The target is a bacterial protein of the nucleotidyltransferase family. Its binding site combines helical surface, neighboring loops and a lysine-rich stretch of strand and loop, faced here by a 64-residue minibinder with two helices.

Target sequence: MRAKNYGESLLLMLDVADELNNLKIPYLLIGAAAVSVYGVPRASLDADAVIQIEKEDKNKLCGALKKKGLLAEVRKGGFDDPISMVIKVTDKYGNRIDLLSGIRSIKHDVFSLAKKVKFKKSTLDIAAAEDLIVMKALAGSYQDIEDIKGIIQVQGKKLNRNLLRKIIAGYGKRVQKKINSLFLK

Starting binder sequence: NRERIAQLKNQYASLEKLLKEAEEDLANTTDEKERKELEAAREFVSAFKTATGSQIKSLEEQLQ

Co-folded model of the target and the binder:
Amino acid sequence: MRAKNYGESLLLMLDVADELNNLKIPYLLIGAAAVSVYGVPRASLDADAVIQIEKEDKNKLCGALKKKGLLAEVRKGGFDDPISMVIKVTDKYGNRIDLLSGIRSIKHDVFSLAKKVKFKKSTLDIAAAEDLIVMKALAGSYQDIEDIKGIIQVQGKKLNRNLLRKIIAGYGKRVQKKINSLFLK
Amino acid sequence: NRERIAQLKNQYASLEKLLKEAEEDLANTTDEKERKELEAAREFVSAFKTATGSQIKSLEEQLQ
Repeated sequence: MRAKNYGESLLLMLDVADELNNLKIPYLLIGAAAVSVYGVPRASLDADAVIQIEKEDKNKLCGALKKKGLLAEVRKGGFDDPISMVIKVTDKYGNRIDLLSGIRSIKHDVFSLAKKVKFKKSTLDIAAAEDLIVMKALAGSYQDIEDIKGIIQVQGKKLNRNLLRKIIAGYGKRVQKKINSLFLK
Repeated sequence: NRERIAQLKNQYASLEKLLKEAEEDLANTTDEKERKELEAAREFVSAFKTATGSQIKSLEEQLQ
């Protein structure tokens, strides 16, 4: 276990990512840490990831995490919840990771374009900037919209506008208009 | 408020250590593909540290 104190949720995320990789469960770091990868300073004491997990693998994951001394608490969403399942992972220092499965508004593959960063002899998969923009637009909070604006400003021409247009073509016109409007200013 | 500031200071210290380790990893690598992933990690840790420091400063100013 890499974390040795509170305030080390990124180190906990590395240990959790090792287990996800060992089990071949796709995941992507999202949230404040992912936004920071793209040059927009965002602080958070927790880390969040999207996972693609089948029912038969859920018990394997929770068992593997418990074997490492982590608490893994599963919360299943109701029929109309935007997220079908959350696995809350905590260590003995109180560091927390939320693993989100089945985000109902996402209609495309977000895992194939993952950005990889490497430290502490681990590789961390992070949502691609274009996918992160779409995910945040679907969530739509004030902070999500501010994060999108920051990513657009900092990344500039590094953003693949053609790819983003292709992705949002699979969504309704409200999503397309919302995202396109953020590029006009 | 005071507890959140203490938690963020712990995070800042952890990120300082991580940044130093990322810089050491870059200094020791000779593989160009690995180097790009290590550079991305350094940029990520640096940005996250900067954000944490800014939030600490903002919260401390609110306590004045």

All structures here are modeled, and every verdict on binding is computed from those models rather than measured. Each mutant is made from, and compared with, the parent sequence, meaning the best design so far.

## Mutant 1: Q7R

Gln7, in the binder's first helix, rests against target Tyr6 and Leu45. What does arginine do in its place?

It is predicted to improve binding, and Q7R enters the parent sequence. Arg7 keeps both neighbors and adds a hydrogen bond to the backbone of target Tyr93, probably thanks to its longer reach. Elsewhere, binder Asp25 gains a salt bridge with target Lys120.

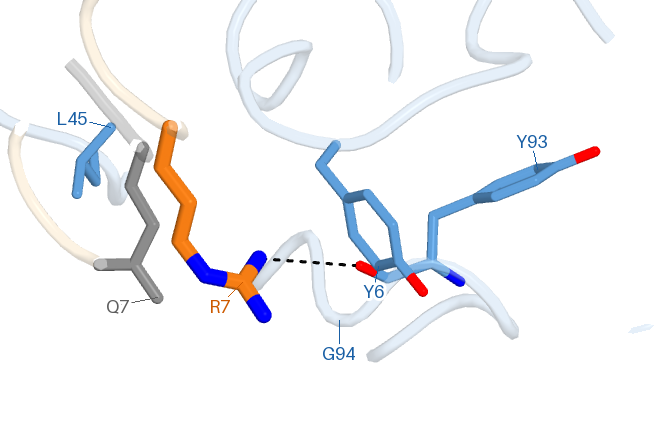
Q7R, with the old side chain gray, the new one orange, and target Tyr6, Leu45 and Tyr93 blue. These views use one predicted model apiece and draw its polar contacts as dashes; a bond that most other predictions lack is treated as absent in the text.

## Mutant 2: A51F

Ala51, in the binder's second helix, sits against the target loop at Pro41, Arg42 and Ala43. How does phenylalanine fare here?

The change is predicted to be severely damaging. Phe51 shifts toward target Ser36, Gly39 and Val40, and both it and binder Gln55 lose touch with target Ala43. The ring is probably too bulky to let the helix lie close to this loop.

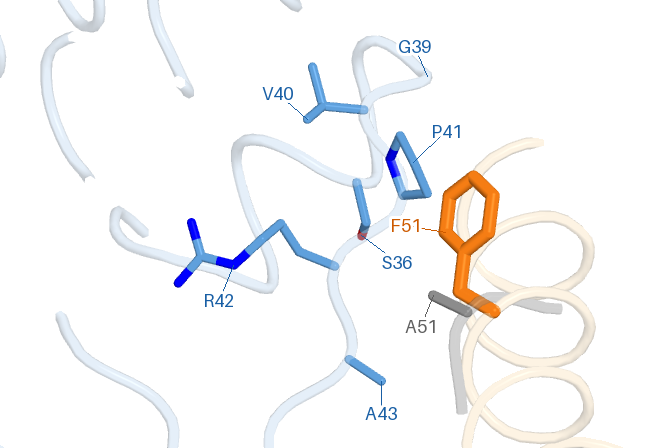
A51F beside target Ser36 and the loop from Gly39 to Ala43.

## Mutant 3: L8M+Q11T+E34A+F48M

Binder Leu8 touches target Leu45, and binder Gln11 meets target Gly7 and hydrogen-bonds to the Ser44 backbone. On the binder's second helix, Glu34 pairs with target Lys118, while Phe48 covers target Leu10, Ala33 and Ala43. What happens when all four change?

Predicted binding is greatly impaired. Met8 only grazes the target, Thr11 bonds to the Gly7 backbone instead, Ala34 loses the salt bridge, and Met48 misses Ala43. Thinner packing may be responsible, but no single change can be blamed.

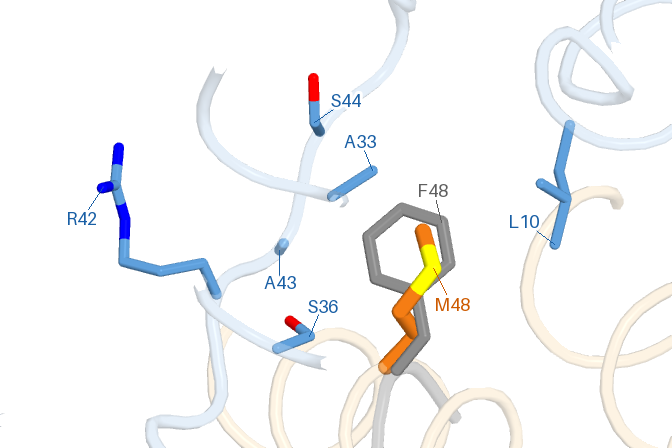
F48M among target Leu10, Ala33 and Ala43.

## Mutant 4: N10A

Asn10, in the binder's first helix, lightly brushes target Asn5, Tyr6 and Gly7. What follows from shortening it to alanine?

This is predicted to impair binding, although Ala10 settles against Tyr6. Binder Asp25 and Glu37 lose their respective contacts with target Lys120 and Lys116, but the contacts offer no clear explanation.

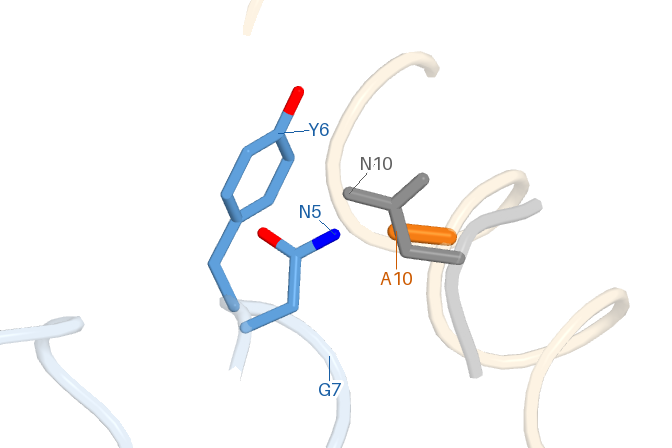
N10A next to target Asn5, Tyr6 and Gly7.

## Mutant 5: F44M

From the binder's second helix, Phe44 reaches a hydrophobic patch of target Leu10, Ala33, Val37 and Phe119. How does methionine compare?

It is predicted to be tolerated, with binding about level, so the parent sequence keeps Phe44. Met44 touches the same residues, suggesting that a long nonpolar side chain can stand in for the ring.

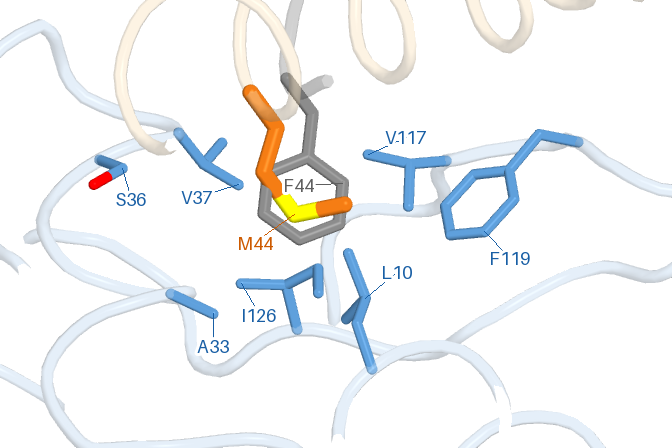
F44M facing target Leu10, Ala33, Val37 and Phe119.

## Mutant 6: R7E+L18A+D25N+Q55H

Along the binder's first helix, Arg7 contacts target Tyr6, Leu45 and Tyr93, Leu18 lies against target Leu11 and Phe119, and Asp25 pairs with target Lys120. On the second, Gln55 touches target Ala43. What is the effect of replacing them together?

The combination is predicted to be highly damaging, and the model finds no reliable placement for the binder. Reversing the charge at position 7 and shrinking Leu18 are plausible causes, though neither is isolated.

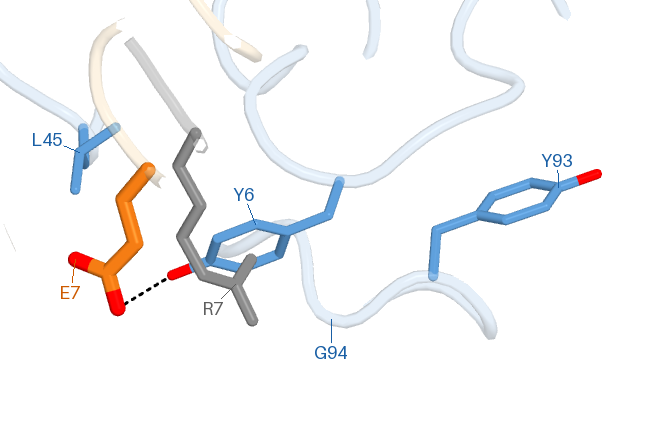
R7E near target Tyr6, Leu45 and Tyr93.

## Mutant 7: A41E

Ala41, in the binder's second helix, touches target Phe119. What comes of putting glutamate there?

A41E is predicted to be advantageous and joins Q7R in the parent sequence. Glu41 lies along target Lys118 and Phe119 and hydrogen-bonds to the backbone of Lys120, whose salt bridge passes from binder Asp25 to Glu21. A long acidic side chain likely suits this positively charged stretch.

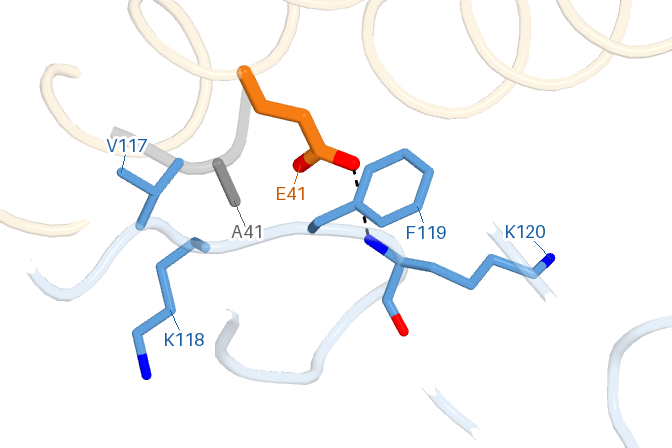
A41E alongside target Lys118, Phe119 and Lys120.

## Mutant 8: A51I

Binder Ala51 still nestles against target Pro41, Arg42 and Ala43. What does isoleucine do at this spot?

It is predicted to impair binding sharply, leaving no dependable model of the complex. Taken with A51F, this suggests there is little room here for either a ring or a branched side chain.

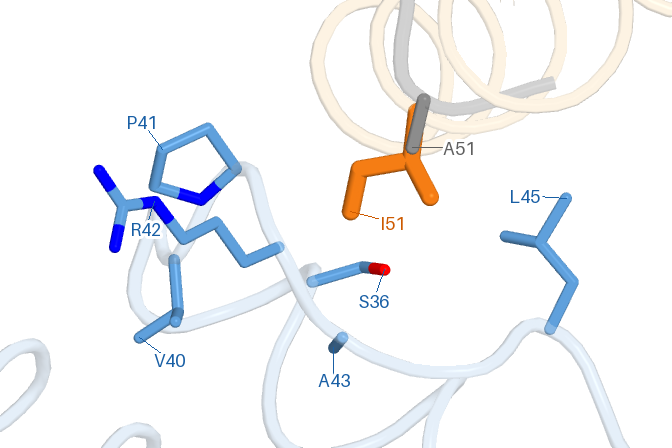
A51I by target Pro41, Arg42 and Ala43.

## Mutant 9: E24A

Glu24, in the binder's first helix, makes no lasting contact with the target. Does a change to alanine matter?

Predicted binding is essentially unchanged, and the parent sequence stays as it is. Ala24 also stays clear of the target, which probably explains the tolerance.

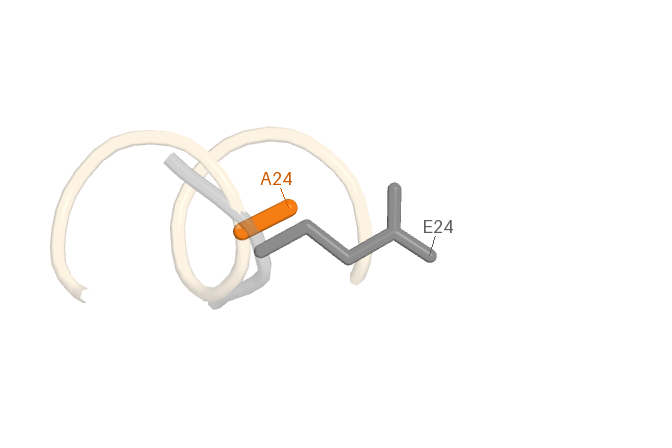
E24A, with no target residue near enough to be drawn.

## Mutant 10: F44V

Binder Phe44 now contacts target Leu10, Ala33, Ser36, Val37 and Phe119. How does valine perform in its place?

A large loss of binding is predicted. Val44 merely skims target Val37 and Val117, and binder Leu18 comes away from target Phe119. Since methionine is tolerated, this position seems to need length as well as hydrophobicity.

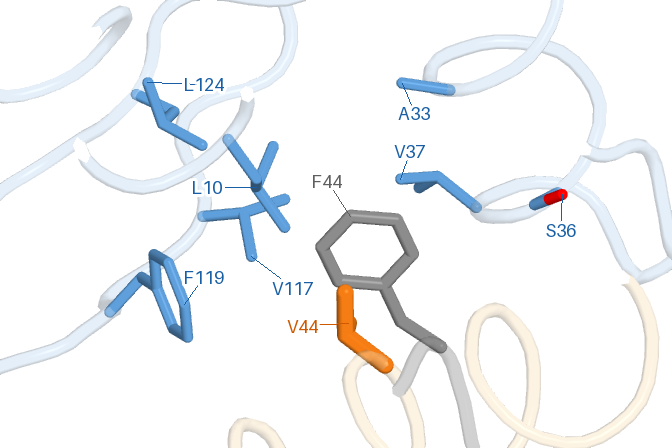
F44V with target Leu10, Val37, Val117 and Phe119.

## Mutant 11: L8E+L18Y+E37Y+E41D

Binder Leu8 touches target Leu45, and binder Leu18 meets target Leu11, Phe119 and Lys120. Binder Glu37 and Glu41 both lean on target Lys118, with Glu41 also engaging Phe119 and the Lys120 backbone. How does this set of changes fare?

It is predicted to be very damaging, and no trustworthy bound arrangement emerges. A charge beside Leu45, a bulkier residue at 18 or a shorter acid at 41 could each contribute, but their effects cannot be separated.

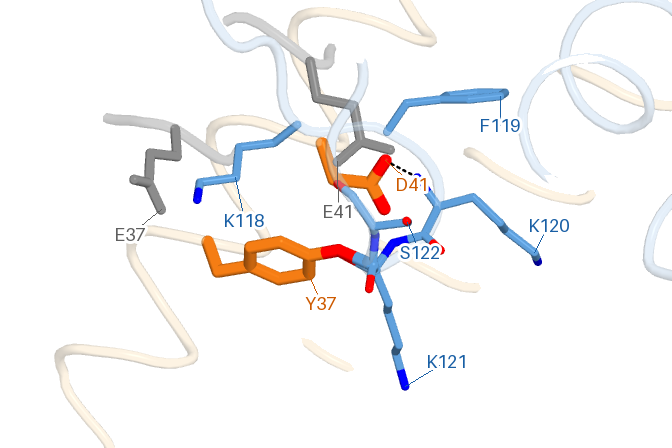
E41D and E37Y near target Lys118, Phe119 and Lys120.

## Mutant 12: N1Q+A40E+A47T+F48Y

The binder's terminal Asn1 and second-helix Ala40 have no stable target partners. Its Ala47 touches target Ser36 and Pro41, and its Phe48 spans target Leu10, Ala33, Ser36, Arg42 and Ala43. What results from changing all four?

Together they are predicted to improve binding, and all pass into the parent sequence. Glu40 forms a salt bridge with target Lys115 and rests on Val117. Tyr48 keeps most of the ring's contacts and hydrogen-bonds to the backbone of target Ser44. Thr47 retains its neighbors, and Gln1 remains free. The new polar links may explain the gain, though no change can be credited alone.

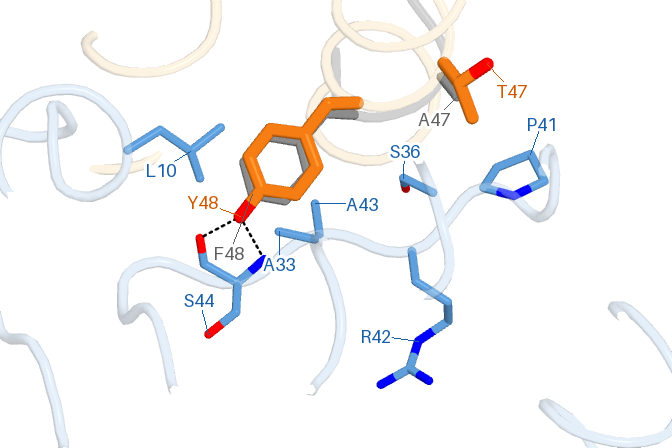
F48Y and A47T with target Leu10, Ser36, Pro41 and Ser44.

## Mutant 13: Y48M

Binder Tyr48 covers target Leu10, Ala33, Arg42 and Ala43 while bonding to the Ser44 backbone. What happens with methionine instead?

The change is predicted to be damaging. Met48 holds only Leu10 and Ala33, and binder Gln11 also loses its bond to Ser44. Tyrosine appears to bridge the target's helices and loop in a way methionine cannot.

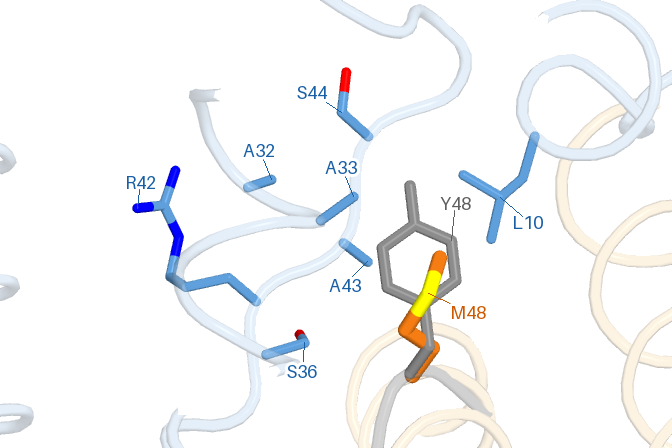
Y48M amid target Leu10, Ala33, Arg42, Ala43 and Ser44.

## Mutant 14: R7Q+N10A+E41A+Y48L

Binder Arg7 and Asn10 both touch target Tyr6. Binder Arg7, Glu41 and Tyr48 also hydrogen-bond to the target backbone at Tyr93, Lys120 and Ser44, respectively. Where do these four changes leave the design?

They are predicted to impair binding heavily. Gln7 bonds to Tyr6 instead, Ala10 still touches Tyr6, Ala41 scarcely reaches the target, and Leu48 meets only target Ser36. Lost backbone bonds and ring packing are likely causes, with each change's share unknown.

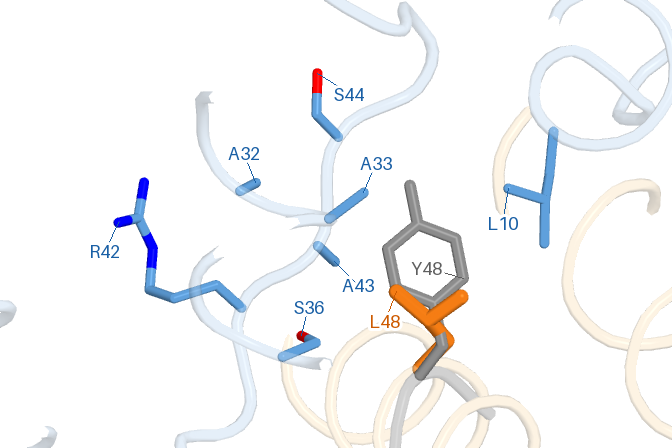
Y48L near target Leu10, Ala33, Ser36 and Ser44.

## Mutant 15: Q11M

Gln11, in the binder's first helix, touches target Gly7 and hydrogen-bonds to the Ser44 backbone. What does methionine bring?

It is predicted to be tolerated, with no clear gain, so the parent sequence keeps Gln11. Met11 lies against target Gly7, Ser44 and Leu45, and this packing may offset the missing hydrogen bond.

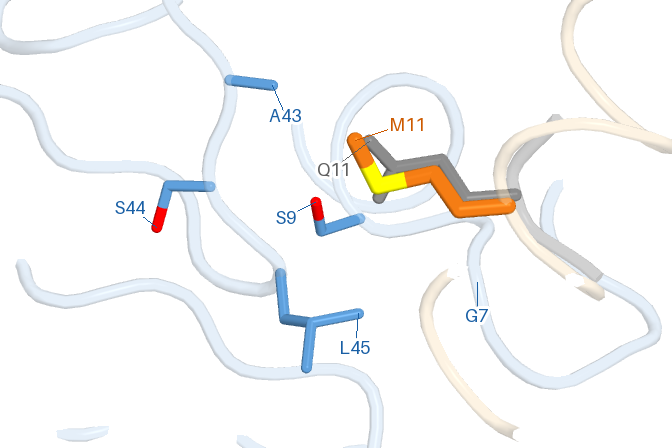
Q11M beside target Gly7, Ser44 and Leu45.

## What the target favors

The best design overall is mutant 12, which carries N1Q+Q7R+A40E+A41E+A47T+F48Y. Its interface is confidently modeled, and it is predicted to bind far better than the starting design.

Final binder sequence: QRERIARLKNQYASLEKLLKEAEEDLANTTDEKERKELEEEREFVSTYKTATGSQIKSLEEQLQ

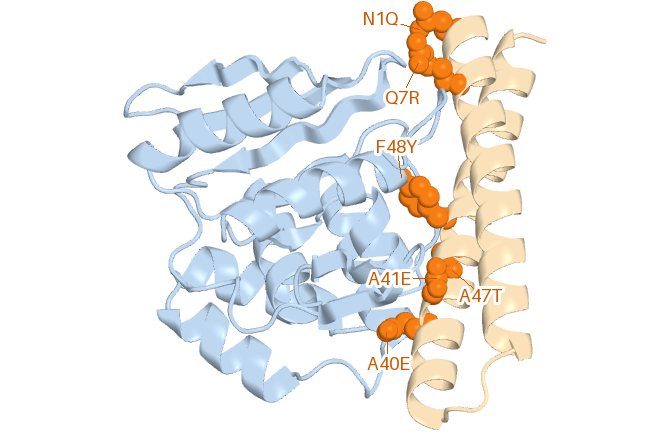
The final complex, with the target pale blue, the binder pale orange, and side chains that differ from the start as orange spheres.

The predictions favor a core built on the binder's second helix. Position 44 needs a long hydrophobic side chain, phenylalanine or methionine, against target Leu10, Ala33, Val37 and Phe119. Position 48 favors tyrosine, which packs broadly and reaches the target's Ser44 backbone. Position 51 does best as a small alanine against the target loop.

Around that core, the models favor long charged side chains that bond to the target backbone: binder Arg7 to Tyr93 and binder Glu41 to Lys120. Acids at binder positions 21, 25 and 40 pair with target lysines, and binder Leu8 and Leu18 add nonpolar contact, though none of these is tested alone. Binder position 10 prefers asparagine to alanine, while 11 accepts methionine and 24 accepts alanine.

The predictions argue against adding bulk at binder position 51, shortening the side chain at 44, or giving up the aromatic ring at 48.